Q: The target is the Halobacterial output domain-containing protein from Haloferax: MSGETVTEAVLAAVAEREGVDVKDLHQSLYDSISPEALDKLFRAGPVEVTFEYMDYVVTVDNDLEVELESK

The starting nanobody is: QWQLVESGGGLVQAGGSLRLSCTASGFTSSIRSIGWYRQTAGNEREWVAFINSRGILVYADSVKGRFTISRDNAKNTVYLQMNSLKPEDTAVYYCAASSTPVTVEEEDMDYWGQGTPVTVSS

Modelled complex:
Amino acid sequence: MSGETVTEAVLAAVAEREGVDVKDLHQSLYDSISPEALDKLFRAGPVEVTFEYMDYVVTVDNDLEVELESK
Amino acid sequence: QWQLVESGGGLVQAGGSLRLSCTASGFTSSIRSIGWYRQTAGNEREWVAFINSRGILVYADSVKGRFTISRDNAKNTVYLQMNSLKPEDTAVYYCAASSTPVTVEEEDMDYWGQGTPVTVSS
């Protein structure tokens, strides 16, 4: 595996859509969902998680496929 | 007196749909999240779907694309819309509530409903 966590996959997808590096995202993921809680959900079993982050509705699954939909 | 009350269970043919409701009364200010669990005869209870006060949604992989959880805060009610039902979905469905904002762990659930049976015939 690439070593990528669910949190990293989400941030990478949003940064790409925004056209910036992850470090330049203006809102912490923590404001939407604890990164630790998000990663823990995926360790608990096969899941799909949907939440709001920045101007997006984010859906992510166990294949680390991230779908972004504008709010 | 507080309680969680499930409703909407019943008998349905495979491929059919049901909508379960979980209505909370008497103590909603401390609840951060509500989840649905189900239990079949001879098996451990399994979580199915989860929603919290911030709109975070989590689905078990076995139901994604078929089940949708939603809430109506005005009615203190969470719904589980179950579509494309299969005989394997036959179970007693329980709603559970937690003060923990993000969890699917049974141990973190503070309150449980009595359960509503769902039977999916082939």

All structures and effects on binding here are computed estimates, untested by experiment.

With each chain numbered sequentially, binder R54 hydrogen-bonds to the backbone of target D31, I56 rests on target I33, L57 packs and pairs backbones with target T50, and E105 grazes target A44. Would R54Y, I56Y, L57A and E105V be an upgrade?

A: No, a large predicted downgrade. No reliable binding arrangement emerges, so no single swap can be blamed. The starting design remains the reference.

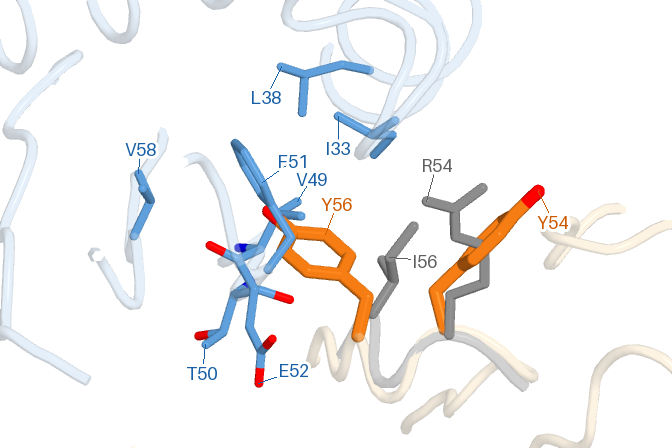
I56Y and R54Y overlaid on the earlier pose near target I33, T50 and F51, with old side chains gray, new ones orange and target residues blue. In every panel, a dashed line is a polar contact in that particular model; the discussion ignores those that don't recur across predictions.

Q: Does the R54N, I56F variant, changing the same CDR2 contacts with target D31 and I33, enhance binding?

A: No, it reduces predicted binding, and its placement is uncertain. An aromatic ring may fit poorly at 56, though both variants also alter 54.

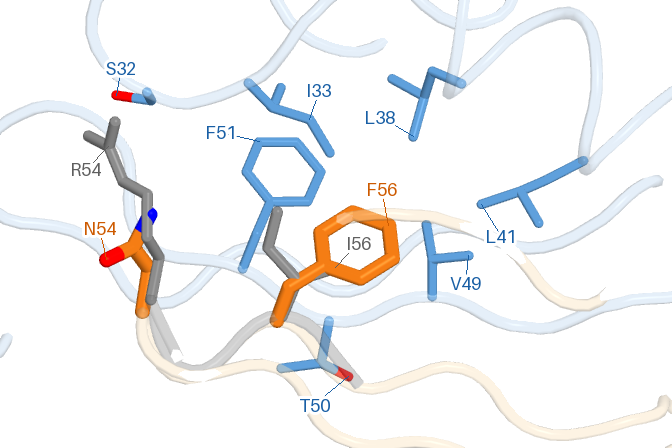
I56F and R54N near target S32, I33 and F51.

Q: Binder S30 in CDR1 and N52 in CDR2 have no steady contacts. Comment on whether S30R with N52L favours binding.

A: It disfavours binding in the model. No dependable pose results, and the contacts don't explain why.

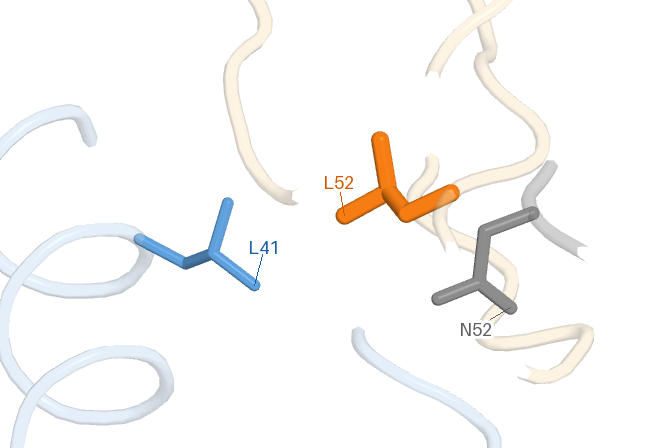
N52L near target L41.

Q: Binder Y59 in CDR2 pairs backbones with target E48. Suppose someone swapped in Y59K, with S30G off the interface. Would that be an upgrade?

A: Yes, a predicted upgrade, and both swaps enter the reference. K59 keeps the backbone bond and adds a salt bridge to E48, while binder V58 loses contact with target V47. Charge pairing is the likely benefit, though S30G may contribute.

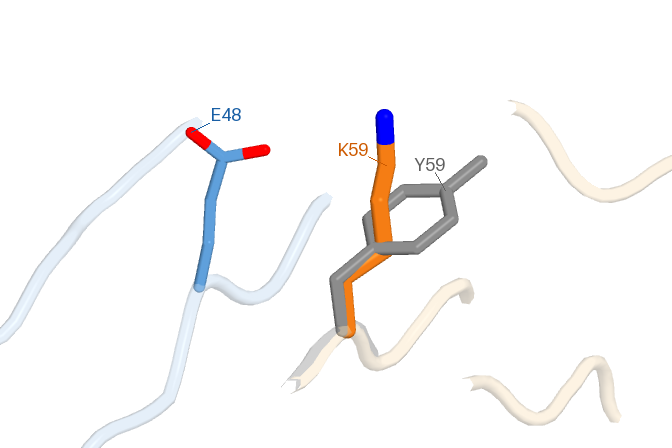
Y59K beside target E48.

Q: Binder G55 brushes target T50, the partner of binder L57. Does the G55Y, L57D variant enhance binding?

A: No, it sharply reduces predicted binding. Y55 still only brushes T50, and D57 keeps the backbone bond without the packing, although binder V58 regains target V47. Aspartate may be unwelcome beside this acidic target strand.

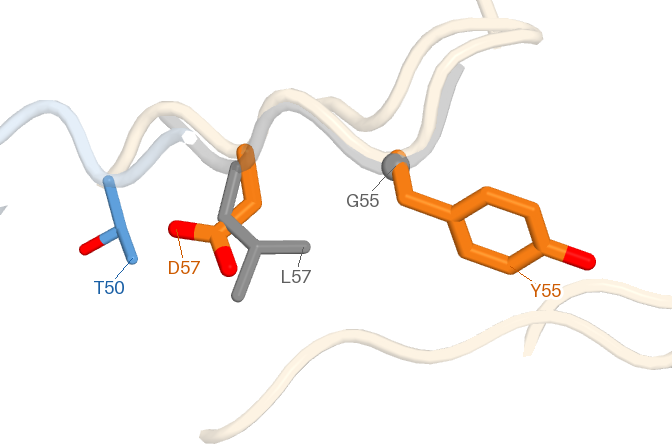
L57D and G55Y beside target T50.

Q: Binder L57 and K59 bond to target T50 and E48, V58 leans on target L41, and V102 in CDR3 covers target A37 and L41. Do L57H, V58N, K59T and V102Y together favour or disfavour binding?

A: They strongly disfavour modelled binding, leaving no credible pose. Removing both a hydrophobic contact and the positive charge could be responsible, but the swaps can't be separated.

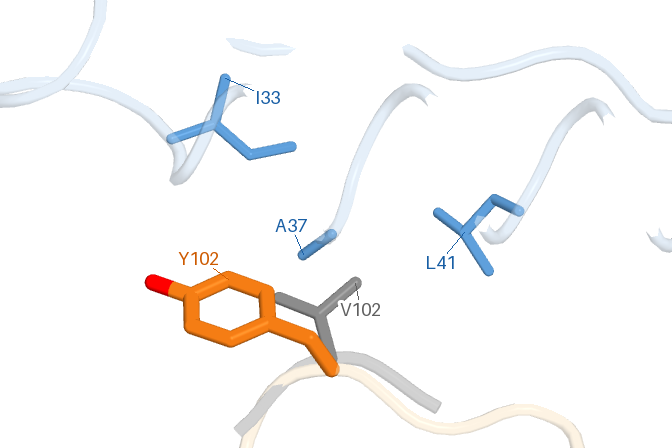
V102Y overlaid on the earlier pose near target I33, A37 and L41.

Q: Suppose R54L and K59Y replaced the binder's partners for target D31 and E48. An upgrade?

A: No, a large predicted downgrade, with no settled placement. Two positive charges disappear, which plausibly matters against such an acidic target.

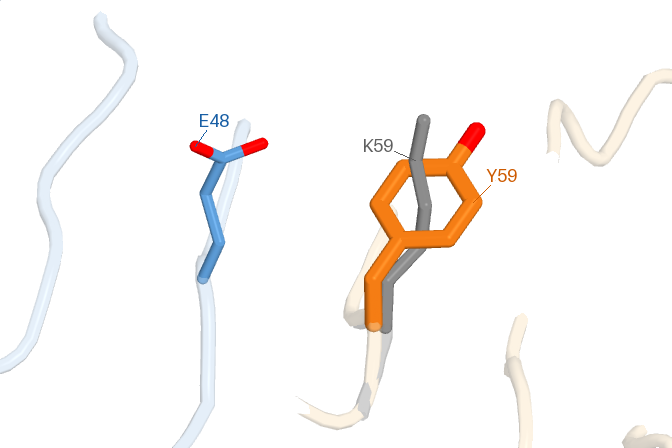
K59Y near target E48.

Q: Binder G30 has no steady partner, while K59 bridges to target E48. Does the G30R, K59Y variant enhance binding?

A: No, it reduces computed binding. Y59 keeps only the backbone bond, binder I56 loses a contact with target F51, and V58 regains target V47. R30 finds no partner, suggesting that a positive charge there cannot replace one facing E48.

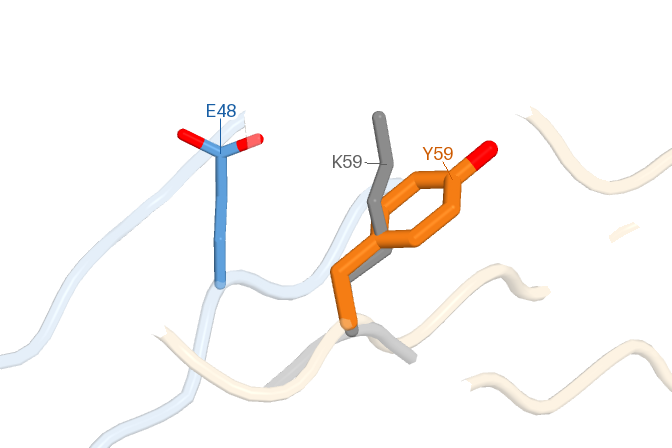
K59Y beside target E48.

Q: Comment on S53G, at a CDR2 position without steady contacts, combined with K59Y opposite target E48.

A: It strongly disfavours predicted binding. G53 stays unengaged, the backbone bond at 59 survives, and binder V58 regains target V47. Salt bridges vanish both at target E48 and between binder K64 and target D61, which may explain the size of the drop.

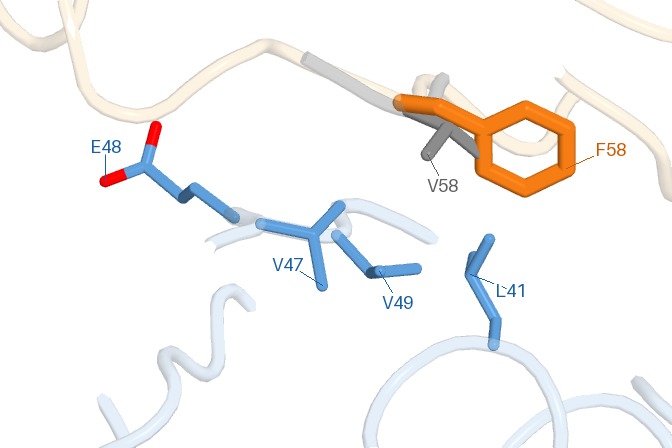
V58F near target L41, V47 and V49.

Q: Binder R54 bonds to target D31, and binder V58 sits against target L41. Would R54Y with V58F be an upgrade?

A: No, a large predicted downgrade, without a trustworthy pose. Phenylalanine may be too bulky for the space valine fills, though R54Y also counts.

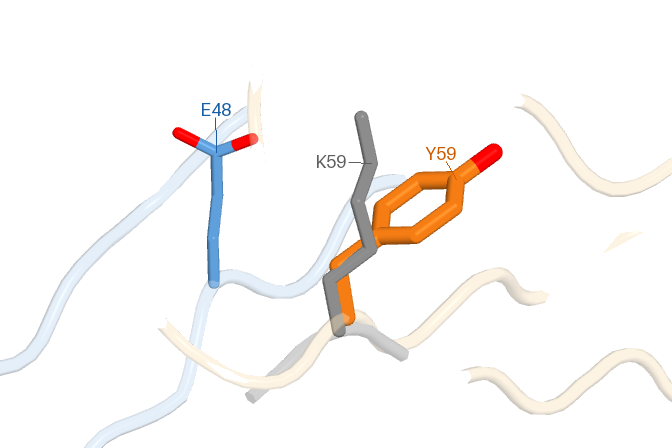
K59Y with target E48.

Q: Binder V104 in CDR3 touches target L41. Does V104I enhance binding when paired with R54N at the target D31 contact?

A: No, predicted binding is essentially unaltered, so the reference stands. N54 loses its contact, I104 reaches target L41 and A44, and binder V58 regains target V47. Extra packing may offset the lost hydrogen bond.

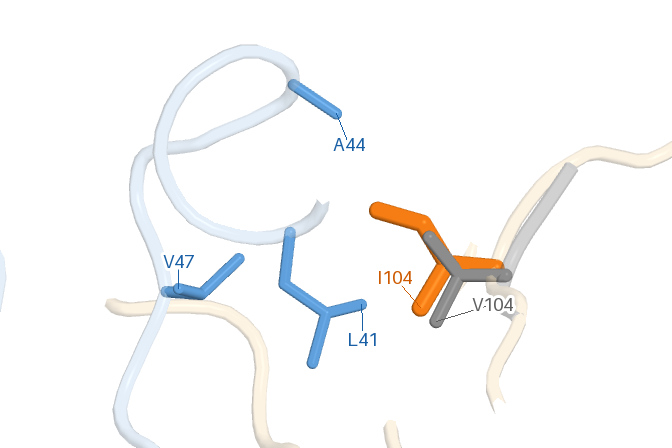
V104I near target L41, A44 and V47.

Q: Binder K59 pairs with target E48, and V102 lies on target A37 and L41. Comment on K59L with V102K.

A: It strongly disfavours modelled binding, and no clear pose remains. Charge probably leaves a site that rewards it and lands on a nonpolar patch, where burying it is costly.

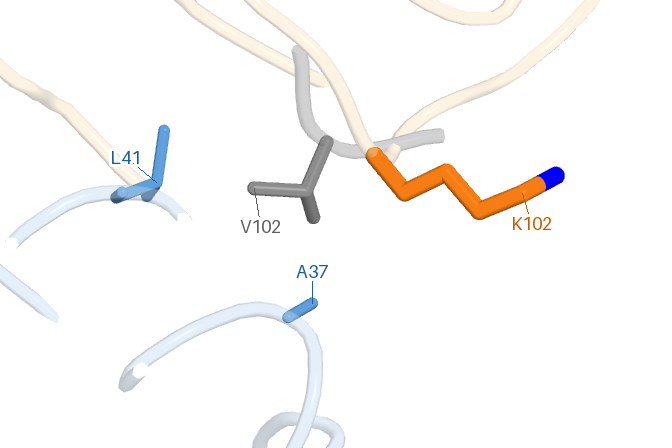
V102K overlaid on the earlier pose near target A37 and L41.

Q: Binder R32 and S33 in CDR1 make no lasting contacts. Suppose someone swapped in R32K and S33N. An upgrade?

A: Yes, a predicted upgrade, and both join the reference. Neither new residue engages the target, and the salt bridge from binder K59 to target E48 drops out, so the contacts don't explain the gain.

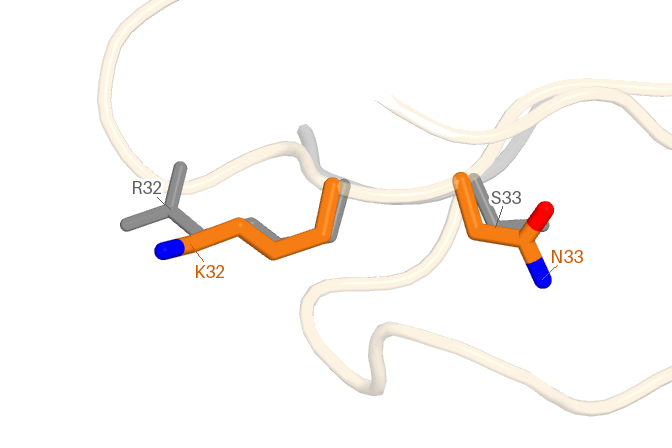
R32K and S33N, with no target residue close enough to draw.

Q: Binder K59 still pairs backbones with target E48, and T100 in CDR3 has no steady partner. Does the K59Y, T100R variant enhance binding?

A: No, it greatly reduces expected binding. Y59 keeps the backbone bond, while R100 comes close to target K40. Repulsion between those positive charges may add to the cost of losing K59.

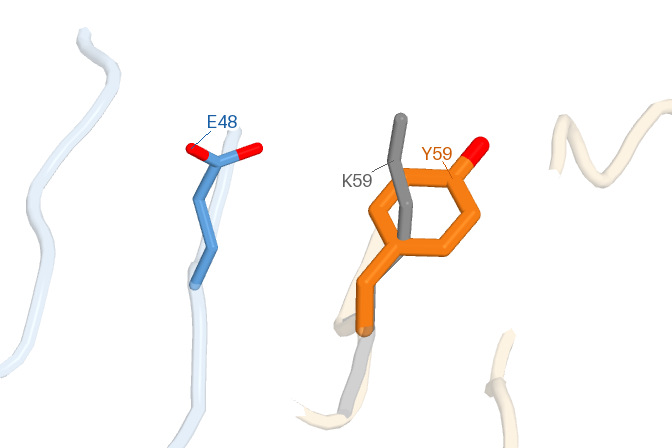
K59Y next to target E48.

Q: Binder R54 bonds to target D31, I56 meets target I33 and F51, V102 covers target I33, A37 and L41, and E105 grazes target A44. Do R54K, I56L, V102L and E105D favour binding?

A: They strongly disfavour it in the prediction. K54 loses its contact, L56 adds target V49, L102 loses I33, and D105 skims target K40. These swaps preserve chemical class, so side-chain shape and reach probably matter.

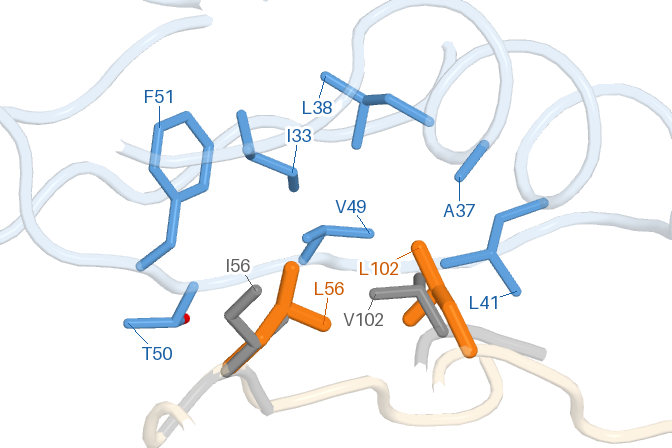
I56L and V102L among target I33, A37, L41, V49 and F51.

Q: Binder G55 skims target T50, and S99 has no steady contact. Would G55N with S99T be an upgrade?

A: No, more of a wash in the model, and neither is kept. N55 lightly touches target T50, F51 and E52, probably too lightly to matter, and T99 stays unengaged.

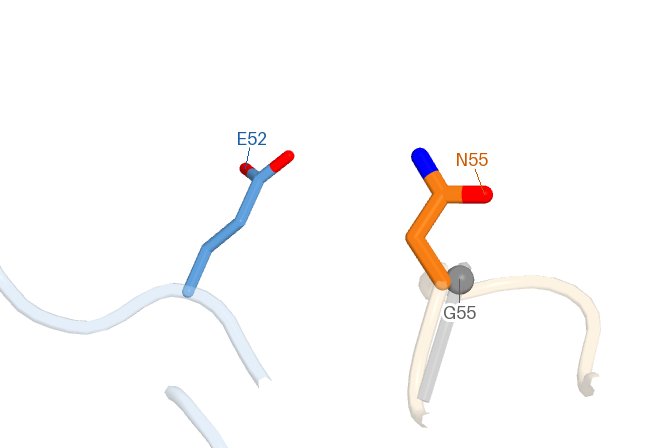
G55N near target E52.

Q: Binder G55 brushes target T50, P101 lacks a partner, V102 covers target I33, A37 and L41, and V104 also meets L41. Does the G55N, P101L, V102Y, V104T variant enhance binding?

A: Yes, it enhances predicted binding and becomes the reference. Y102 covers the same three residues, N55 brushes T50, L101 stays unengaged, and T104 only grazes target A44. Binder F50 gains target L41, V58 regains target V47, and K59 bridges to target E48 again, while L57 stops packing against T50. The altered CDR3 may seat the binder better, but no swap earns the credit alone.

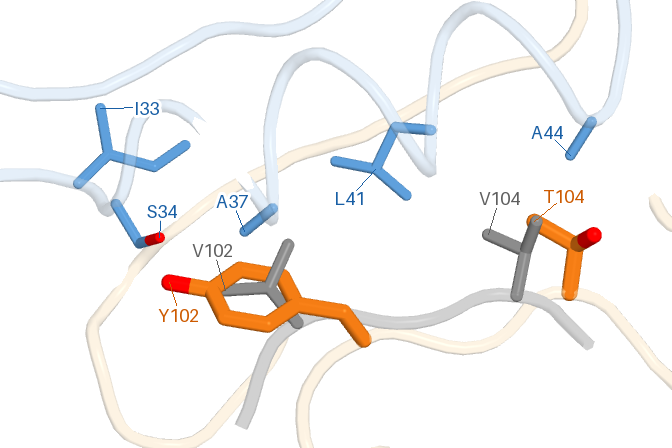
V102Y and V104T near target I33, A37, L41 and A44.

Q: Binder F50 touches target L41, L57 and K59 bond to target T50 and E48, and Y102 covers target I33, A37 and L41. Comment on F50M, L57V, K59S and Y102R together.

A: They strongly disfavour computed binding, with no convincing pose. As with K59L and V102K, a likely cause is charge removed from 59 and placed on the nonpolar patch.

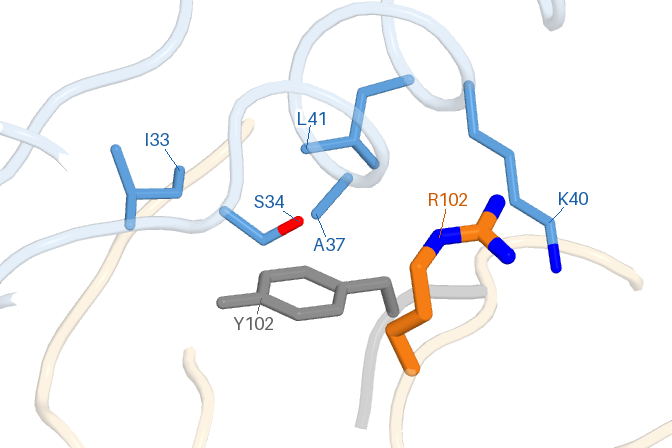
Y102R overlaid on the earlier pose near target I33, A37, K40 and L41.

Q: Suppose K59Y and Y102L replaced the binder's contacts with target E48 and that same patch. An upgrade?

A: No, a large predicted downgrade. L102 still reaches all three patch residues, but Y59 keeps only the backbone bond. Binder F50 and V58 lose target L41 and V47 respectively, though L57 packs against target T50 again. The missing salt bridge and looser packing may both contribute.

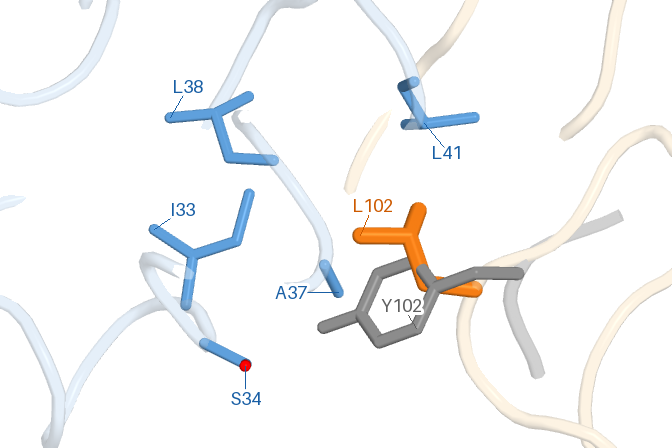
Y102L near target I33, A37 and L41.

Q: Which design is best overall?

A: The one carrying S30G, R32K, S33N, G55N, Y59K, P101L, V102Y and V104T, which has a confidently modelled interface and is predicted to bind far better than the start: QWQLVESGGGLVQAGGSLRLSCTASGFTSGIKNIGWYRQTAGNEREWVAFINSRNILVKADSVKGRFTISRDNAKNTVYLQMNSLKPEDTAVYYCAASSTLYTTEEEDMDYWGQGTPVTVSS

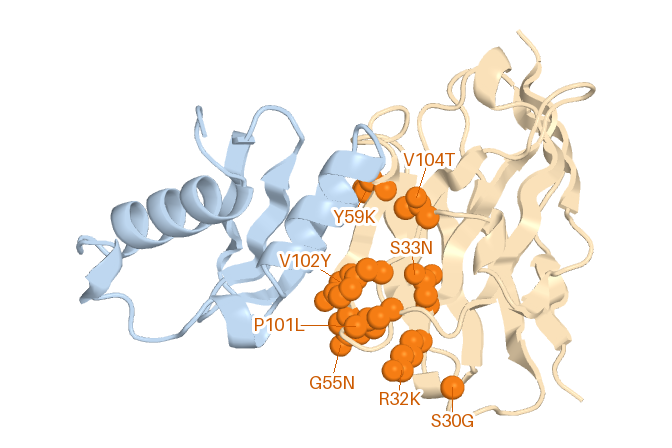
The final complex, with the target pale blue, the binder pale orange and side chains changed from the start as orange spheres.

Q: What does this target want from a binder?

A: The predictions favour backbone pairing from binder positions 57, 59 and 61 to target T50, E48 and P46, supported by well-placed positive side chains: K59 for target E48, K64 for target D61, and R54 for the backbone of target D31. Every variant replacing K59 fares worse, though always with other swaps, while R54 can be lost without net cost alongside V104I.

They also favour hydrophobic cover over target I33, A37, L41, V47 and V49, supplied by binder W47, F50, I56, V58 and an uncharged residue at 102, tyrosine in the best design. Judging from combined swaps, the things to avoid are aromatic rings at 56 or 58, aspartate at 57, leucine at 102, and positive charge at 100 or 102.